Scientist: The target is Mini-ribonuclease 3 from a Clostridiales bacterium: MKEYSPLELAFLGDAIHTLFVREYVLENFNKPMNEIHRICSHYCSATHQSEVLANLTLTDDEAEIVRRARNAKAKHTAKNAEVKDYKFATAFEALIAYLSLNGKEERLQEVLHLSVK

The starting nanobody, numbered sequentially, is: QVQLQESGGGLVQPGGSLRLSCAASGFTFLLMYFRWYRQAPGEEREFVAFITPLFGVTNYADSVKGRFTISRDNGKNTLYLQMNSLKPEDTAVYFCVAYRSPGRQSWGQGTQVTVSS

Computed backbone of the complex, before any changes:
Amino acid sequence: MKEYSPLELAFLGDAIHTLFVREYVLENFNKPMNEIHRICSHYCSATHQSEVLANLTLTDDEAEIVRRARNAKAKHTAKNAEVKDYKFATAFEALIAYLSLNGKEERLQEVLHLSVK
Amino acid sequence: QVQLQESGGGLVQPGGSLRLSCAASGFTFLLMYFRWYRQAPGEEREFVAFITPLFGVTNYADSVKGRFTISRDNGKNTLYLQMNSLKPEDTAVYFCVAYRSPGRQSWGQGTQVTVSS
């Protein structure tokens, strides 16, 4: 299996989390599409992903992936608070892809559902 | 409201093969994961195999590893279990299970597999 960098993991994880959120919102909300987009944007926001990650208890292997993704080089274009959320969101997305690629199915479902709690 | 219908069971001699199918209908999720379980008379249901939705990571019970192959056809919304080198010990009702979220599982009705000379 190809070894992905932390940013490549986050790239994949962004798509996985977005797909989960979209399916969740369509199943649980009977709303016009503009409202569906708004709700999805909330759950997928860097601020929200950062909050989800901050409240997780991580195993040793999860913590290592999160640490690597938080420390990956990225362009710095925002205030420090926004940079923190961006880095934590990147780490959250990398964690999602890590769990998916390693078949951690029960843990993945736990984390995904916490992200829409 | 996902509904699962297993098929493909039957009577087969030791060493023979069967292919079980599980058709999913109703409302389904792209991130839904599937498992096969089996239950022999008087015994608890036992895990057989799972497959993850995106990367196709598989896992098998030790008793079936190397003989059974789980797969999924995204186009047909159908899960398969190819069973080769069947033994009398594989005699059971086989169930397909879909996991939508923590605590929410959908079970099929089951299909009987009987391995006997």

All structures and binding effects here come from computation rather than measurement.

What does Y33F/V57T/R100Y do to the nanobody?

Colleague: It ranks worse, with no reliable pose. Originally, binder Y33 lies against target E105, V57 against target G103, and R100 forms a salt bridge with target E27. No single substitution can be blamed, and the starting design remains the reference.

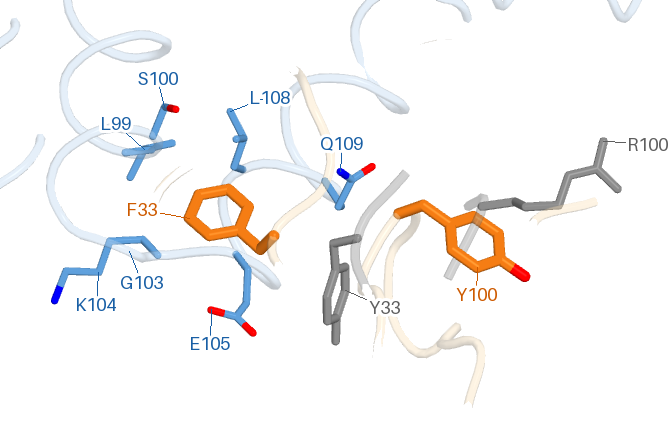
Y33F and R100Y with target residues including G103, E105 and Q109; close-ups show old side chains in gray, new ones in orange and the target in blue. Throughout, dashed lines are the polar contacts of just the one model drawn; only those that persist from model to model count as bonds in the text.

Scientist: What about F29Y, in CDR1?

Colleague: That is a better predicted binder and becomes the reference. The ring still rests on target E23 and E27, and the added hydroxyl probably helps by supplying the new hydrogen bond to E27.

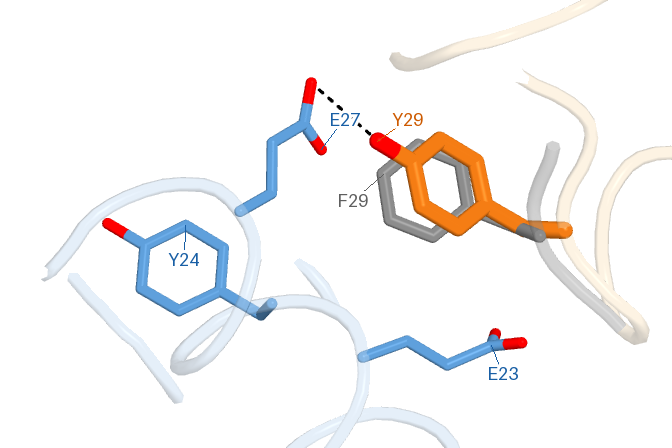
F29Y with target E23, Y24 and E27.

Scientist: And R100P, in CDR3?

Colleague: Predicted binding is stronger, so it joins F29Y in the reference. The salt bridge to target E27 disappears, and proline only grazes target H113. Binder Y29 leaves E27 to hydrogen-bond with target Q109, while binder R35 loosens from target E106. Proline may steady the loop or favor this shifted fit.

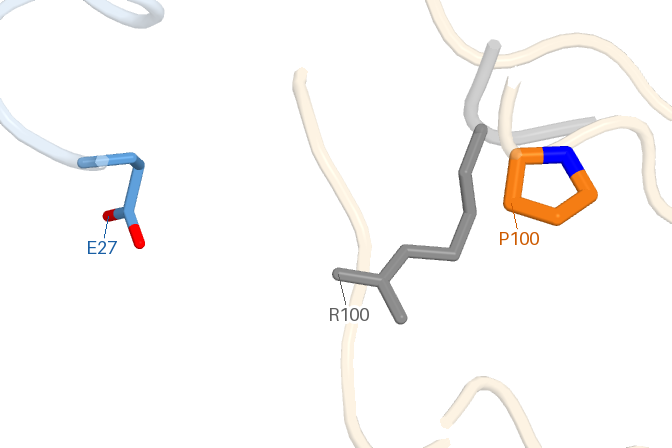
R100P with target E27.

Scientist: How does F55Y fare in CDR2?

Colleague: It ranks far worse, and its placement is uncertain. Binder F55 nestles against target I16, S100 and L101. That largely hydrophobic patch may have no room or partner for a hydroxyl.

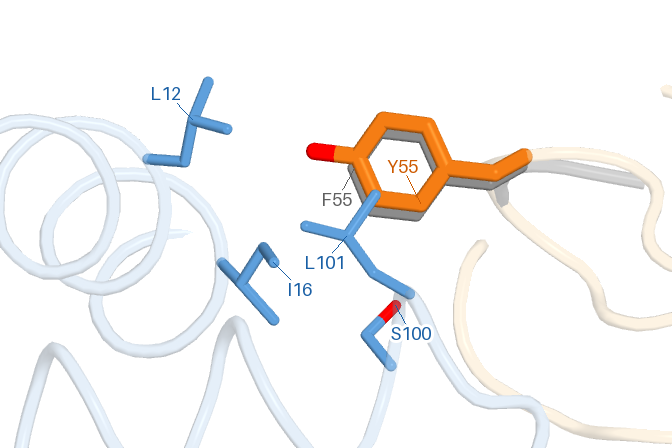
F55Y with target L12, I16, S100 and L101.

Scientist: What happens with T28I/Y29F/R35M?

Colleague: Predicted binding is much weaker, without a dependable pose. Binder T28 and R35 only brush target E23 and E106, respectively. Phenylalanine cannot make Y29's hydrogen bond to target Q109, but the starting design docks with F29, so that loss may not explain everything.

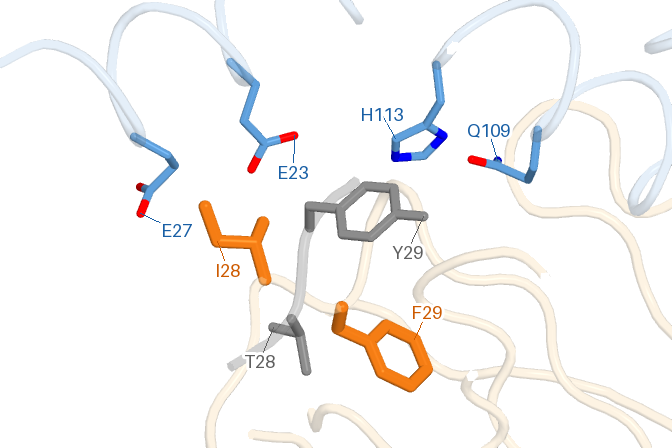
Y29F and T28I laid onto the reference pose, with target E23, E27, Q109 and H113.

Scientist: And L31I/Y33D/S101T?

Colleague: It is a far poorer predicted binder, with no settled pose. In the reference, L31 covers target L19 and F20, Y33 spans target E105, E106 and Q109, and S101 skims target H113. Aspartate beside those glutamates could be repelled, though its effect isn't isolated.

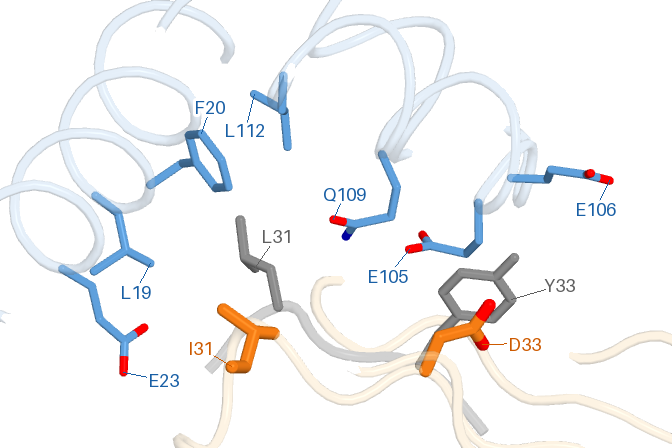
L31I and Y33D laid onto the reference pose, with target residues including L19, F20, E105 and E106.

Scientist: What does M32L do?

Colleague: It ranks much worse and cannot be placed reliably. Binder M32 has only marginal contact with target Q109, so the contacts don't explain this. Methionine might support the shape of CDR1.

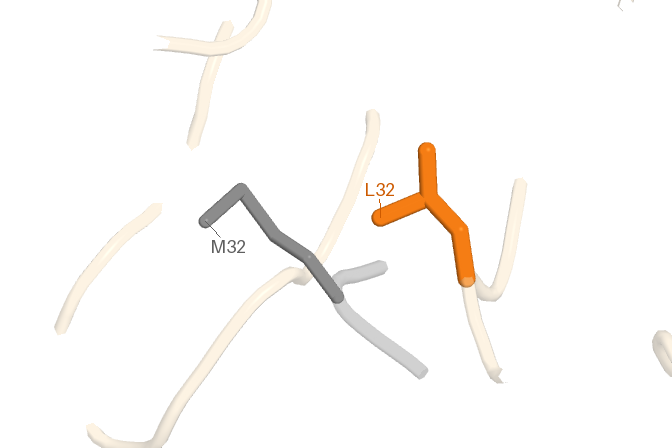
M32L, with no target residue close enough to draw.

Scientist: What about T52S, in CDR2?

Colleague: Predicted binding is essentially unchanged, and the reference keeps threonine. Serine retains the contact with target E105 but loses target G103, while binder F50 now meets E105. Threonine's methyl group seems dispensable.

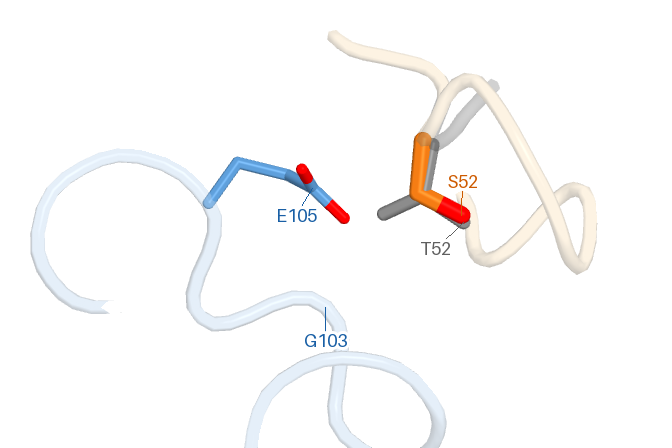
T52S with target G103 and E105.

Scientist: How about Y33V?

Colleague: That ranks far worse. Tyrosine reaches target E105, E106 and Q109, whereas valine reaches only E105. Binder R35 gains a salt bridge to E106 and S101 settles against target H113, but these apparently cannot replace the ring's broad coverage.

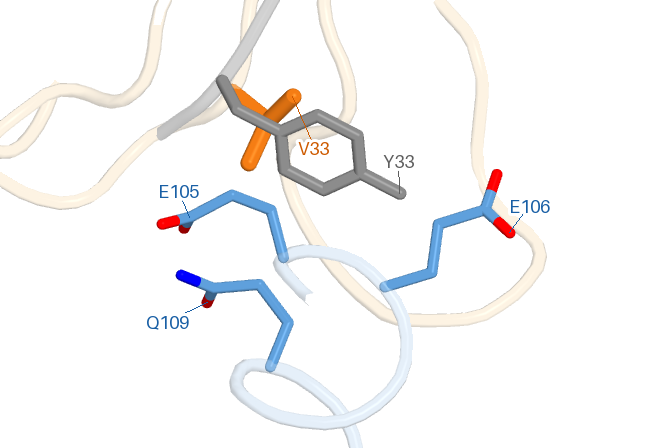
Y33V with target E105, E106 and Q109.

Scientist: And Y33K?

Colleague: Predicted binding is much weaker, and no trustworthy pose emerges. Lysine's charge complements target E105 and E106, but its flexible chain presumably cannot reproduce tyrosine's flat face.

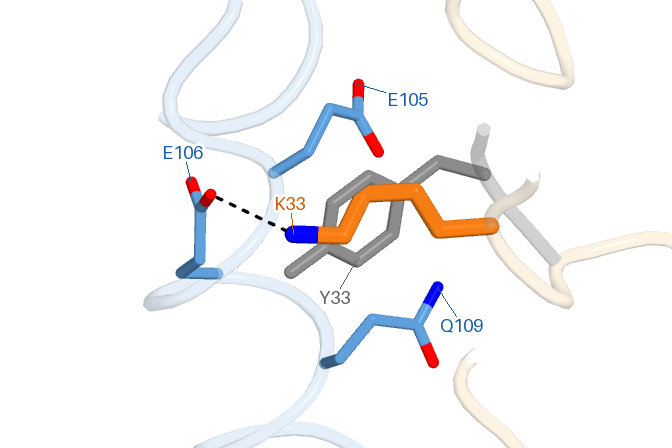
Y33K with target E105, E106 and Q109.

Scientist: What comes of F27P/T52S/P53S?

Colleague: It is a better predicted binder, and all three substitutions enter the reference. Binder position 27 has no lasting target contact either way, and S52 again keeps target E105 while losing G103. Where P53 simply leaned on E105, serine hydrogen-bonds to it through both backbone and side chain. Binder F50 gains contact with G103 and E105, and Y99 gains a backbone hydrogen bond to target Q109, while Y29 loses its bond there.

Scientist: Which substitution accounts for that?

Colleague: P53S is plausible, since serine offers a hydroxyl and a backbone NH that proline lacks, and T52S alone makes little difference. But it isn't separated from F27P.

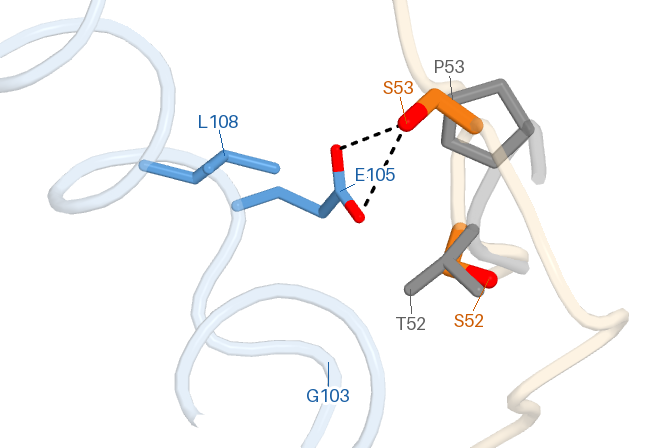
T52S and P53S with target G103, E105 and L108.

Scientist: What does Y33Q do?

Colleague: It is a much poorer predicted binder. Glutamine touches target E105 and E106 and hydrogen-bonds to E105's backbone, and binder R35 forms a salt bridge with E106. However, tyrosine's contact with target Q109 goes, as does binder Y99's bond to it. Ring coverage seems to outweigh the new polar contacts.

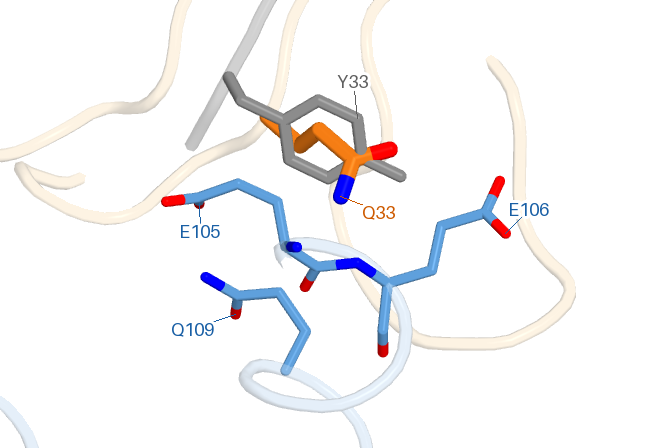
Y33Q with target E105, E106 and Q109.

Scientist: And S101Y, in CDR3?

Colleague: It ranks worse. Serine lightly touches target Q109 and H113, while tyrosine presses against H113 alone. The contacts give no clear reason, though the bulk might strain the loop.

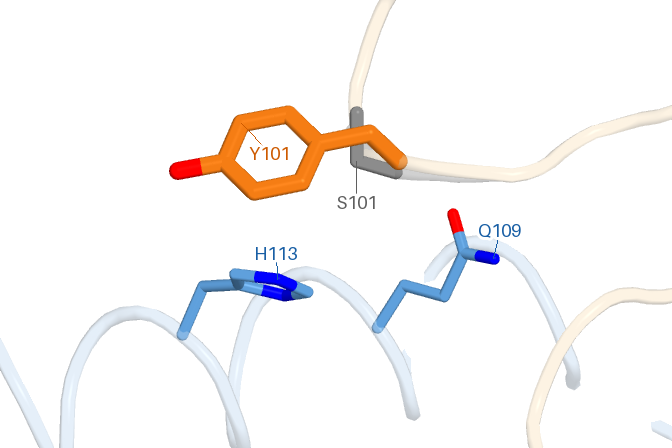
S101Y with target Q109 and H113.

Scientist: How does Y33H compare?

Colleague: Predicted binding is far weaker, with the pose left uncertain. Histidine is aromatic, but it is smaller and more polar than tyrosine and may not span target E105, E106 and Q109.

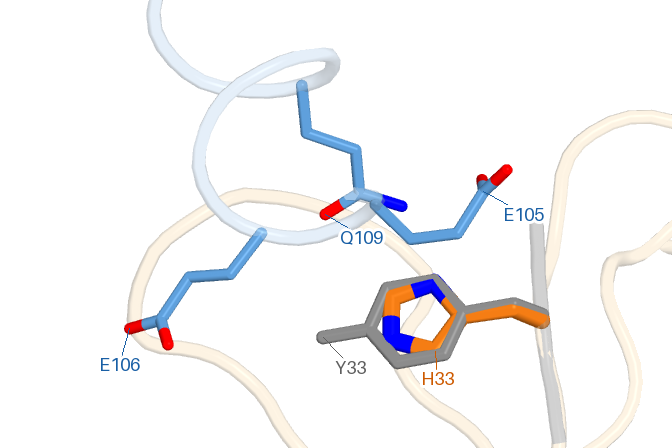
Y33H laid onto the reference pose, with target E105, E106 and Q109.

Scientist: What about L54E/F55Y/P102R?

Colleague: It ranks much worse and has no convincing pose. Glutamate replaces a leucine resting on hydrophobic target I16, and arginine replaces a proline lying against target Q109 and H113. F55Y is already damaging alone, so the other substitutions can't be judged.

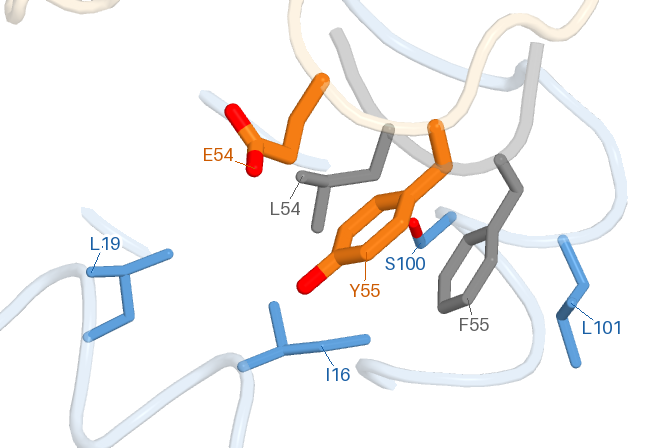
F55Y and L54E laid onto the reference pose, with target I16, L19, S100 and L101.

Scientist: And Y33N/F55M/S101L?

Colleague: This is a far poorer predicted binder, with no dependable placement. It removes the rings facing target E105 and I16 and adds bulk near target H113. Other substitutions at each position also rank worse, so any of these could contribute.

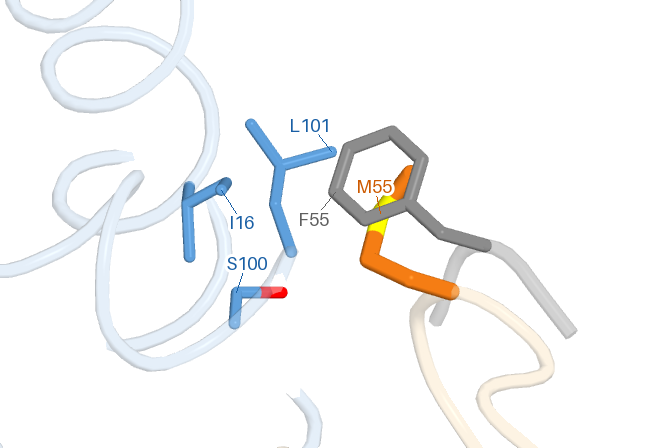
F55M laid onto the reference pose, with target I16, S100 and L101.

Scientist: Which design is best overall?

Colleague: The one carrying F27P/F29Y/T52S/P53S/R100P. It ranks far better than the start, and its interface is predicted with confidence.

Its sequence is: QVQLQESGGGLVQPGGSLRLSCAASGPTYLLMYFRWYRQAPGEEREFVAFISSLFGVTNYADSVKGRFTISRDNGKNTLYLQMNSLKPEDTAVYFCVAYPSPGRQSWGQGTQVTVSS

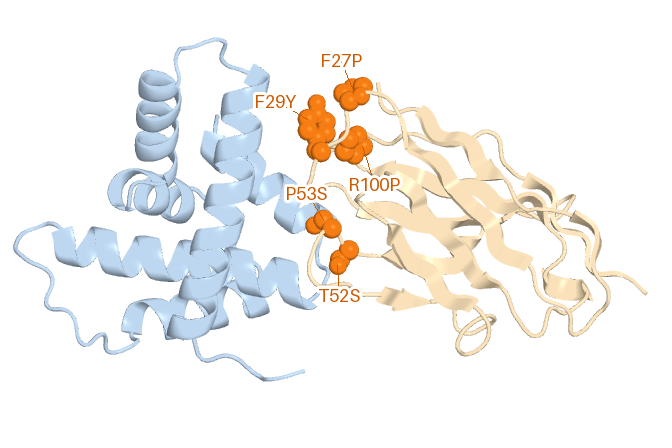
The final complex, with the target pale blue, the binder pale orange and side chains that differ from the start as orange spheres.

Scientist: So what does this target want from a binder?

Colleague: The predictions favor hydrophobic side chains on its helical patch: binder L30 on target L19, L31 on F20, L54 on I16, and F55 on I16, S100 and L101. Of these binder positions, only 55 is tested alone, and it prefers phenylalanine to tyrosine.

On the polar surface, they favor tyrosine at binder 29, beside target E23 and E27, and especially at 33, across target E105, E106 and Q109. The best design also has S53 donating hydrogen bonds to E105, and backbone bonds from binder L30 to target E23 and from L31 and Y99 to Q109. In CDR3, proline is preferred to arginine at 100, and serine to tyrosine at 101.

The predictions argue against swapping binder M32 for leucine, adding a hydroxyl at 55, or trading Y33's ring for a smaller or more flexible side chain, even when a salt bridge comes with the trade.